# Computational notebook: a minibinder for Photorhabdus adhesin

Target: Adhesin, from Photorhabdus

Target sequence: MLDQQAAKSNVVIDTNKVNYLFGRVTSGKHNTDRSTQMEQSMRRLGIPTDDKGAQYLMEHLSKVPKTQGNIVQVYTDKFGKYEVRESLLFGPSGKATKLETSFEIMPDGTRRFITTIPKEGKK

Starting binder sequence: MNRDVEREYERVLEKYGPRYARRFVRLYRRDLRESGGDDDFWQFMAAQEAVYIVAEEAARRRR

Computed backbone of the complex, before any changes:
Amino acid sequence: MLDQQAAKSNVVIDTNKVNYLFGRVTSGKHNTDRSTQMEQSMRRLGIPTDDKGAQYLMEHLSKVPKTQGNIVQVYTDKFGKYEVRESLLFGPSGKATKLETSFEIMPDGTRRFITTIPKEGKK
Amino acid sequence: MNRDVEREYERVLEKYGPRYARRFVRLYRRDLRESGGDDDFWQFMAAQEAVYIVAEEAARRRR
């Protein structure tokens, strides 16, 4: 119980969800369109669209809940407790995109990654 | 439906009403059937597609 930071810092990410973000998994028109748009965003940042790029994104997402002051929404429903956090993903290009990332807050403090949405300024 | 999908159903019901919630279920079942899988990942993908379609249809019907 002396190390409360470790209990609050655990993050679980389903690797398959990250592959969806890189245009690798298609399952319906809208899922495919979103995956393609995310892949294009990653290419703008200079992030490769292979396993190394997926690992780069996963490393970023794992750090998001460990950063103070980035929560933009918290809510509780009959299914659980959730938070939305905002972060800037920088790529080798020097460019950045804003990510709004949703996590479930598990009873033990673990953050389970749900999804992320890039905010490229398009509407 | 796993817990994440049930949550999306309830959010659709609350936001768009029972007609669109029934539409969500039909779309979800169709997308899942066409995916060939039924594990948590495929359920997530089917639910996400269904939510987007419902939101798109609801936007066209209103303003």

The structures and outcomes below are computed, not measured: they are likely but unverified predictions from a structural model.

## Trial 1: Glu6Pro, Glu10Tyr, Glu49Leu

The reference is the starting design. Glu6 and Glu10 sit on the binder's helix 1, where both lie against the target's Phe79; Glu10 also forms a salt bridge with the target's Lys78. Glu49, on helix 3, uses its side chain to hydrogen-bond the backbone of the target's Lys29, His30 and Asn31, as well as the His30 side chain. The mutations put a rigid proline, an aromatic ring and a greasy leucine in these places.

Relative to the reference, the three mutations together are predicted to make the binder a much poorer binder of the target. The reference stays. The model gives no trustworthy placement for the variant, so its new contacts cannot be read. One likely factor is that Leu49 has no polar group to replace the hydrogen bonds of Glu49, though the trial does not separate the three changes.

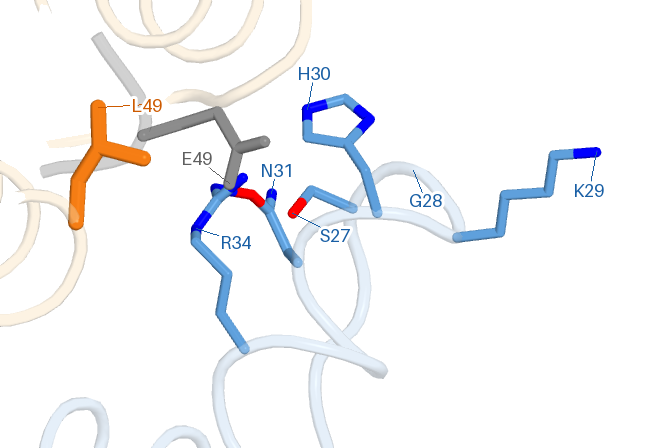
Close-up of Glu49Leu, with the old side chain in gray, the new one in orange and target residues including Lys29, His30 and Asn31 in blue. Each close-up shows one of several predicted models, with close polar atoms joined by dashes; the text goes by what most predictions agree on, which may be fewer bonds.

## Trial 2: Arg7Val, Met45Phe, Glu49Asp, Tyr52Val

Arg7, on helix 1, forms a salt bridge with the target's Asp77, hydrogen-bonds Tyr75 and Tyr82, and lies along Phe79 and Tyr82. On helix 3, Met45 nestles against the target's Tyr20 and Asn31, and its backbone hydrogen-bonds Asn31. Tyr52 covers His30 and Arg34. Glu49 holds the 29–31 backbone as before; aspartate keeps its charge but is one carbon shorter.

The binder with these four mutations should bind the target far less avidly than the reference, according to the model. The reference is unchanged. The pose is too uncertain to list new contacts. Valine at position 7 carries no charge, so the loss of the partner for Asp77 probably contributes; the other three changes may matter too.

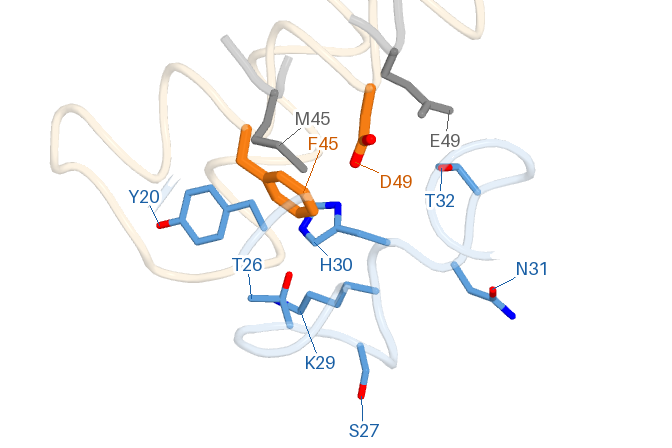
Close-up of Glu49Asp and Met45Phe beside the target's Tyr20, Lys29, His30 and Asn31.

## Trial 3: Arg3Ile, Phe41Leu, Gln48Leu

Arg3, near the start of helix 1, hydrogen-bonds the backbone of the target's Phe79, lies against that ring and forms a salt bridge with Glu104, although the target's like-charged Arg112 is close by. On helix 3, Phe41 rests on the target's Asn16 and Lys17, while Gln48 makes only slight contact with Asn31 and Arg34.

Together, Arg3Ile, Phe41Leu and Gln48Leu likely disfavor complex formation, and by a large margin. The reference carries on as it was. No reliable new contacts emerge from the model. Isoleucine cannot form a salt bridge with Glu104, which may explain part of the loss, but the share of each mutation is unknown.

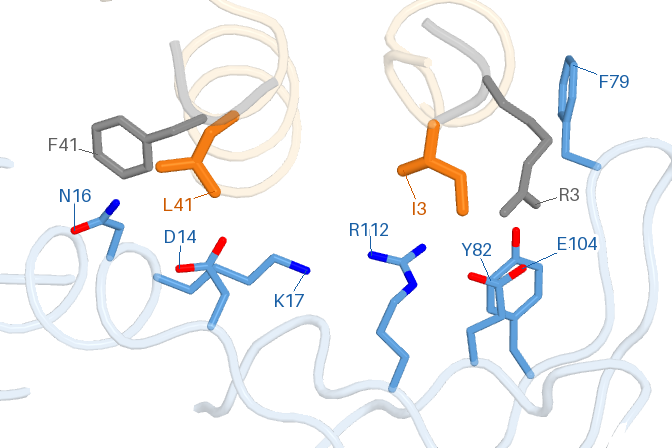
Close-up of Phe41Leu and Arg3Ile, with the target's Asn16, Lys17, Phe79 and Glu104 among the residues drawn.

## Trial 4: Asp4Asn, Glu6Pro, Trp42Tyr, Glu49Phe

Asp4, on helix 1, forms a salt bridge with the target's Arg112 and sits near the like-charged Glu104. Glu6 lies against Phe79. On helix 3, Trp42 covers the target's Val25 and Ser27, and Glu49 holds the backbone of residues 29–31. Asparagine removes a charge, tyrosine is a smaller aromatic, and phenylalanine swaps an acid for a bulky ring.

Next to the reference, the variant with all four mutations is predicted to bind the target much worse. None of them is kept. With no dependable pose, the new contacts stay unknown. Phe49 cannot make the side-chain hydrogen bonds of Glu49, a plausible contributor among several.

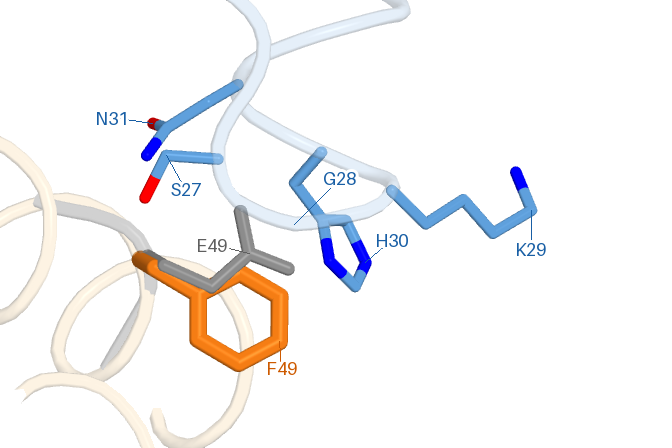
Close-up of Glu49Phe, laid onto the earlier design's pose, near the target's Gly28, Lys29, His30 and Asn31.

## Trial 5: Asp4Glu, Arg7Gln, Glu49Asp

Asp4 pairs with the target's Arg112, Arg7 with Asp77, and Glu49 with the backbone of Lys29, His30 and Asn31. Here the two acids trade sizes while keeping their charge, and Arg7 becomes a glutamine, which is polar but neutral.

Relative to the reference, this set of mutations is expected to make the binder a far poorer binder of the target. The reference does not move. The model cannot place the variant with confidence. Gln7 can still hydrogen-bond but cannot form a salt bridge with Asp77; that loss may weigh here, alongside the altered lengths of the two acids.

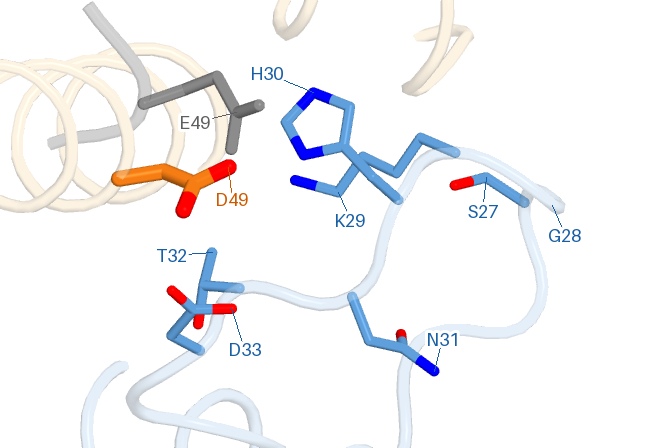
Close-up of Glu49Asp with the target's Lys29, His30 and Asn31 among the residues drawn.

## Trial 6: Arg7Leu, Phe41Ile, Glu49Asp

Arg7 again gives up its contacts with the target's Tyr75, Asp77, Phe79 and Tyr82, this time to leucine. Phe41, which rests on Asn16 and Lys17, becomes a smaller, non-aromatic isoleucine. Glu49 is shortened to aspartate.

The binder with Arg7Leu, Phe41Ile and Glu49Asp should, by prediction, bind the target less avidly than the reference. The drop is plain, and the reference remains. The variant's own contacts are not resolved. Leucine may still suit the target's rings, but it offers nothing to the charge of Asp77, a likely part of the cost.

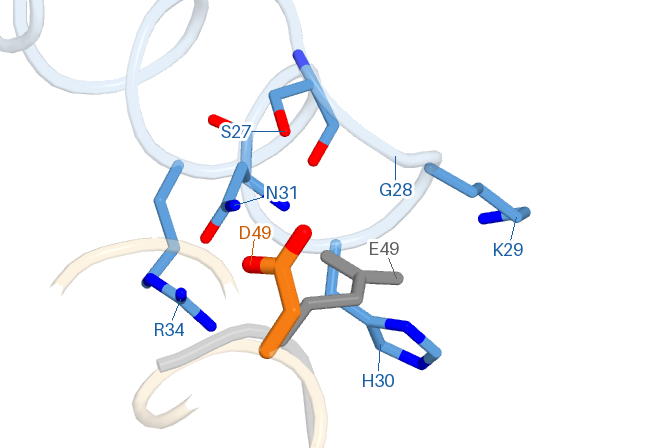
Close-up of Glu49Asp, laid onto the earlier design's pose, near the target's Gly28, Lys29, His30 and Asn31.

## Trial 7: Asp4Glu, Phe41Leu, Phe44Ile, Glu49Asp

Asp4 forms its salt bridge with the target's Arg112. Phe41 and Phe44 both rest on Lys17, with Phe41 also reaching Asn16. Glu49 bonds to the backbone of residues 29–31. The mutations lengthen one acid, shorten the other and replace two aromatic rings with aliphatic side chains.

The four mutations likely disfavor complex formation to a large degree. The reference is retained. No new contact can be stated with confidence. Losing both rings probably leaves less surface against Lys17, but the two changes of acid are equally open to blame.

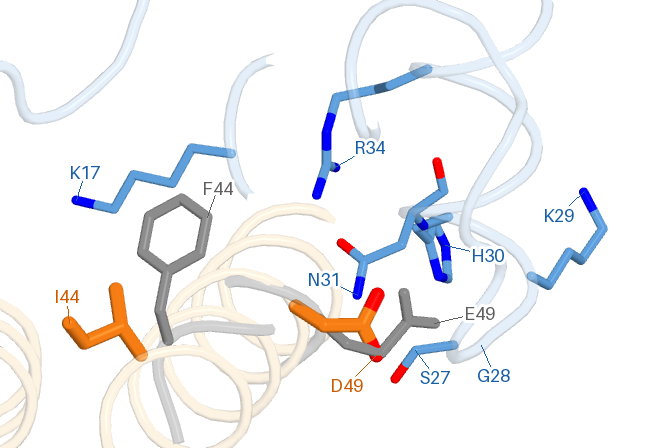
Close-up of Glu49Asp and Phe44Ile, laid onto the earlier design's pose, near the target's Lys17, Lys29, His30 and Asn31.

## Trial 8: Asp40Trp, Gln43Lys, Gln48Lys, Tyr52Glu

All four positions are on helix 3. Asp40 and Gln43 have no steady contact with the target. Gln48 just grazes Asn31 and Arg34, and Tyr52 covers His30 and Arg34. The mutations bring in a large aromatic, two positive charges and one negative charge.

Next to the reference, the variant is predicted to bind the target worse, a plain loss. The reference holds. Its pose is not settled enough to show what the new side chains touch. Lys48 would bring a positive charge near the target's Arg34, which may be unfavorable, though nothing here isolates it.

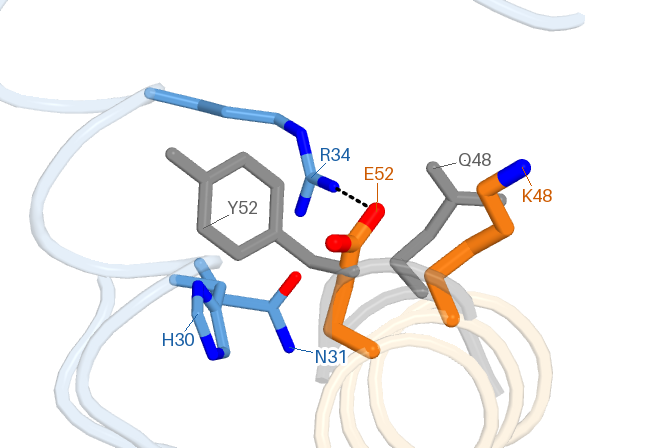
Close-up of Tyr52Glu and Gln48Lys with the target's His30, Asn31 and Arg34.

## Trial 9: Arg3Ile, Met45Leu, Glu49Lys, Glu56Val

Arg3 bonds to the backbone of the target's Phe79 and pairs with Glu104. Met45 sits against Tyr20 and Asn31. Glu49 holds the backbone of residues 29–31, and Glu56, further along helix 3, hydrogen-bonds His30 and lies against it. Two of the replacements are greasy at polar contacts, and Lys49 reverses a charge.

Relative to the reference, the combined mutations are modelled as making the binder a much poorer binder of the target. Nothing is carried forward. The new contacts cannot be trusted. Both Ile3 and Val56 lack the polar groups that served their positions, a probable but unproven source of the loss.

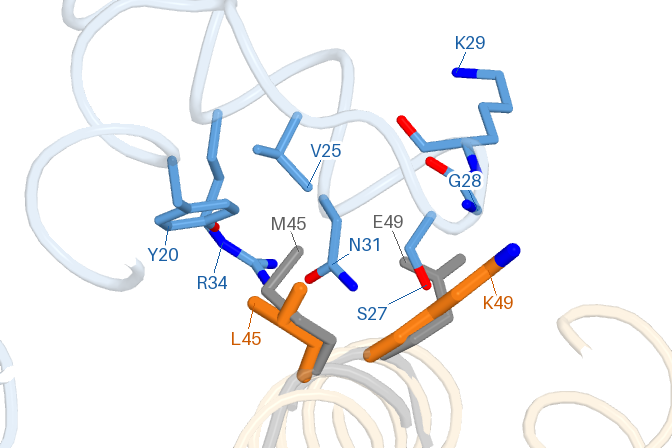
Close-up of Glu49Lys and Met45Leu, laid onto the earlier design's pose, with the target's Tyr20, Gly28, Lys29 and Asn31 among the residues drawn.

## Trial 10: Arg3Lys, Gln48Glu, Tyr52Gly, Ala58Glu

Arg3 keeps its positive charge as lysine. Gln48, lightly touching the target's Asn31 and Arg34, becomes acidic. Tyr52 loses the whole side chain that covers His30 and Arg34. Ala58, near the end of helix 3 and without steady target contact, becomes a glutamate.

The binder with these four mutations should bind the target more avidly than the reference, the model predicts. All four are carried forward in a new reference. Lys3 repeats every contact of Arg3, Glu48 gains a hydrogen bond from its backbone to Arg34, and Gly52 only grazes His30. Glu58 still touches nothing steadily. An acid near Arg34 is a reasonable charge match, but the gain belongs to the set.

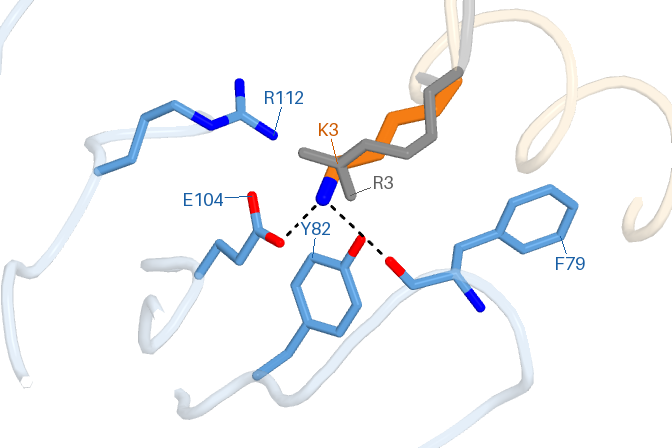
Close-up of Arg3Lys with the target's Phe79, Tyr82, Glu104 and Arg112.

## Trial 11: Glu6Ala

A single mutation: Glu6, which lies against the target's Phe79 from helix 1, is cut back to a small, uncharged alanine.

Glu6Ala likely leaves complex formation about unaffected. The reference keeps Glu6. Ala6 still lies against Phe79, which suggests that, in this background, the contact does not depend on the acid group.

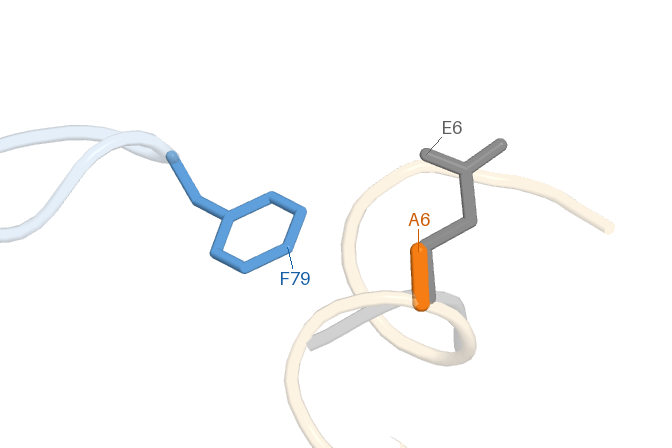
Close-up of Glu6Ala with the target's Phe79.

## Trial 12: Glu6Val, Arg7Met, Phe44Glu, Ile53Lys

Glu6 lies against the target's Phe79. Arg7 now bonds to Tyr75, pairs with Asp77 and covers Phe79 and Tyr82. Phe44 rests on Lys17 and Tyr20, and Ile53 grazes His30. Two polar residues become greasy, and two greasy ones become charged.

Next to the reference, the variant is predicted to bind the target much worse. The reference is kept. The model offers no firm view of the new contacts. Met7 is long and flexible but uncharged, so the lost pairing with Asp77 is a likely factor, with three other changes beside it.

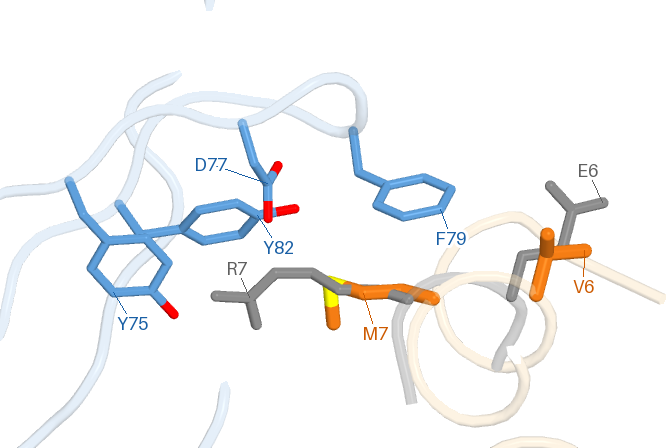
Close-up of Arg7Met and Glu6Val with the target's Tyr75, Asp77, Phe79 and Tyr82.

## Trial 13: Asp4Ser, Glu49Ala, Ile53Val, Glu56Val

Asp4 forms a salt bridge with the target's Arg112. Glu49 bonds to the backbone of Lys29, His30 and Asn31. Ile53 grazes His30, while Glu56 hydrogen-bonds it. Three acids are lost at once; the fourth mutation merely trims a greasy side chain.

Relative to the reference, these mutations are predicted to make the binder a far poorer binder of the target. The reference stands. Again the variant has no dependable pose. The removal of three acids that each meet a polar or charged partner is the likeliest cause, without showing which matters most.

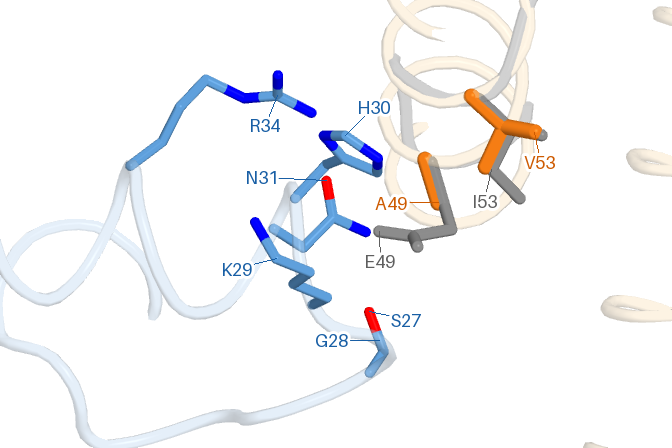
Close-up of Glu49Ala and Ile53Val, laid onto the earlier design's pose, near the target's Lys29, His30 and Asn31.

## Trial 14: Gly52His

Again a single mutation. Gly52, on helix 3, only grazes the target's His30; histidine restores a ring at the place where the starting design had tyrosine.

The binder with Gly52His should, in the model, bind the target far more avidly than the reference. It becomes the new reference. His52 lies against His30 and Arg34, and Met45 gains contact with Thr26, while the backbone bond from Glu48 to Arg34 disappears. The added aromatic surface probably outweighs that lost bond.

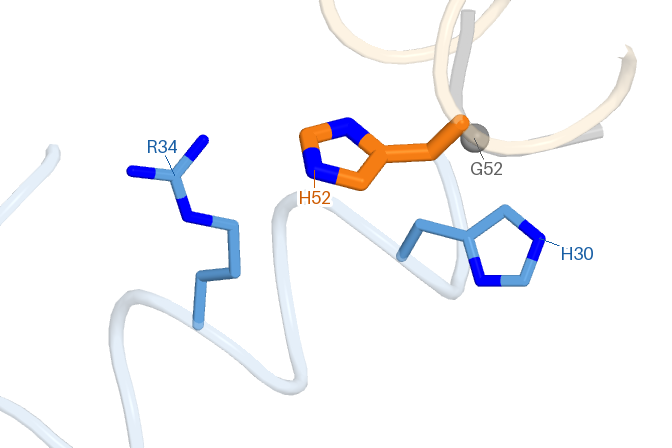
Close-up of Gly52His with the target's His30 and Arg34.

## Trial 15: Glu6Ala

The mutation of trial 11 returns, now in the background with His52. Glu6 still lies against the target's Phe79.

Glu6Ala likely disfavors complex formation here, by a plain margin. The reference keeps Glu6. Ala6 touches Phe79 just as before, so the listed contacts do not explain why the prediction differs from the earlier one.

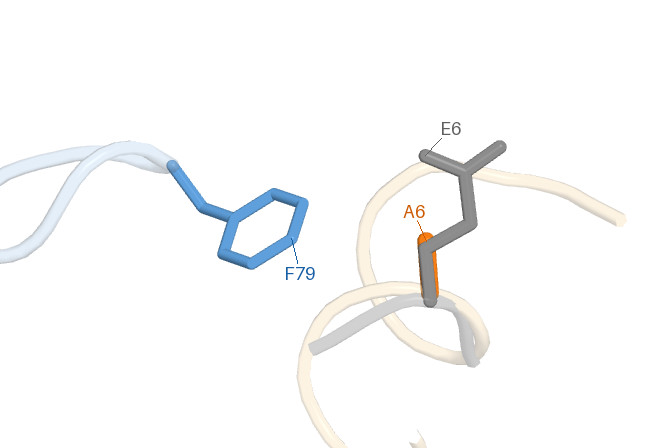
Close-up of Glu6Ala, in the background with His52, beside the target's Phe79.

## Trial 16: Glu10Met, Asp31Ser, His52Gly

Glu10, on helix 1, lies against the target's Lys78 and Phe79 and pairs with Lys78. Asp31, on helix 2, has no steady contact. His52 covers His30 and Arg34, and the mutation takes it back to glycine.

Next to the reference, the variant with all three mutations is predicted to bind the target better. They are carried forward together. Met10 keeps Phe79 but gives up Lys78; Ser31 lightly touches Ser27; Gly52 only grazes His30 and Arg34. The backbone bond from Glu48 to Arg34 returns, and Glu56 now also rests against His30. Met10 probably suits the greasy ring of Phe79, but no single mutation can claim the gain.

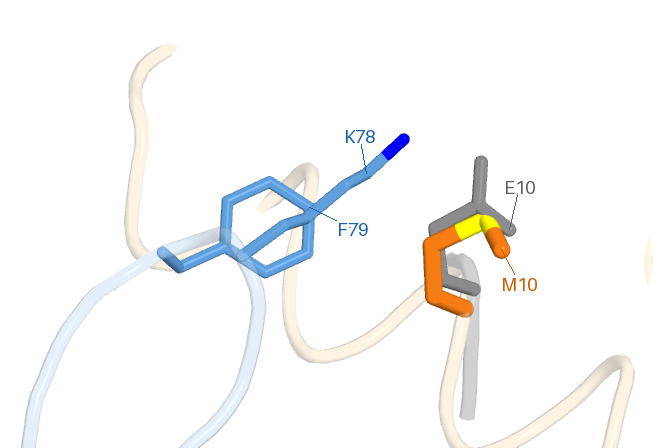
Close-up of Glu10Met with the target's Lys78 and Phe79.

## The final design

The variant from trial 16 is the best overall, and is predicted to bind far better than the starting design. It differs from the start by Arg3Lys, Glu10Met, Asp31Ser, Gln48Glu, Tyr52Gly and Ala58Glu.

Final binder sequence: MNKDVEREYMRVLEKYGPRYARRFVRLYRRSLRESGGDDDFWQFMAAEEAVGIVAEEEARRRR

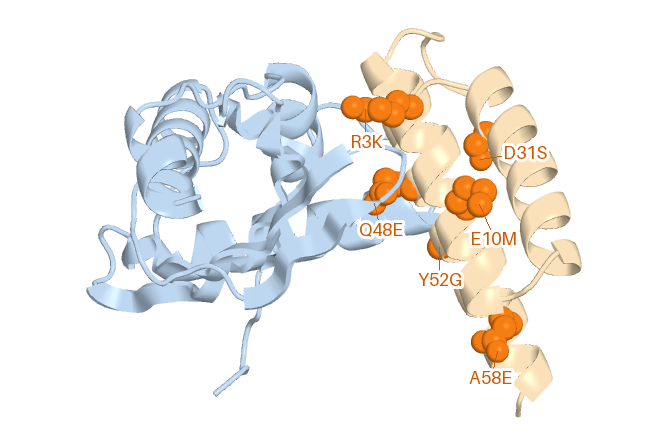
The whole final complex, target in pale blue and binder in pale orange, with the side chains that differ from the start shown as orange spheres.

## What this target wants from a binder

The predictions favor a binder with two working faces. On helix 1, position 3 calls for a positive side chain: lysine keeps the contacts of arginine with the target's Phe79 and Glu104, while both sets containing isoleucine fare much worse. Position 4 favors aspartate facing Arg112, and position 7 favors arginine facing Asp77; every set that changes either one loses. Position 10 can take methionine against Phe79, at least alongside its companion mutations. Position 6 is best left as glutamate, since alanine is neutral in one background and harmful in another.

On helix 3, the predictions favor keeping Phe41, Trp42, Phe44 and Met45 as greasy cover for the target's Asn16, Lys17, Tyr20 and Val25. Glu49 deserves the most care: its side chain holds the backbone of residues 29–31, and every set that replaces it, even with aspartate, loses. Glu56, beside His30, is also best kept. These lessons come from grouped mutations, so the weight of each position remains uncertain.

Position 48 seems to suit glutamate near Arg34, whereas the sets with leucine or lysine there lose. Position 52 depends on its surroundings: histidine alone brings a large predicted gain over glycine, yet glycine returns in the final design. What to avoid, then, is stripping charge from residues that face a charged partner, shortening or replacing Glu49, and trading away several contact residues at once.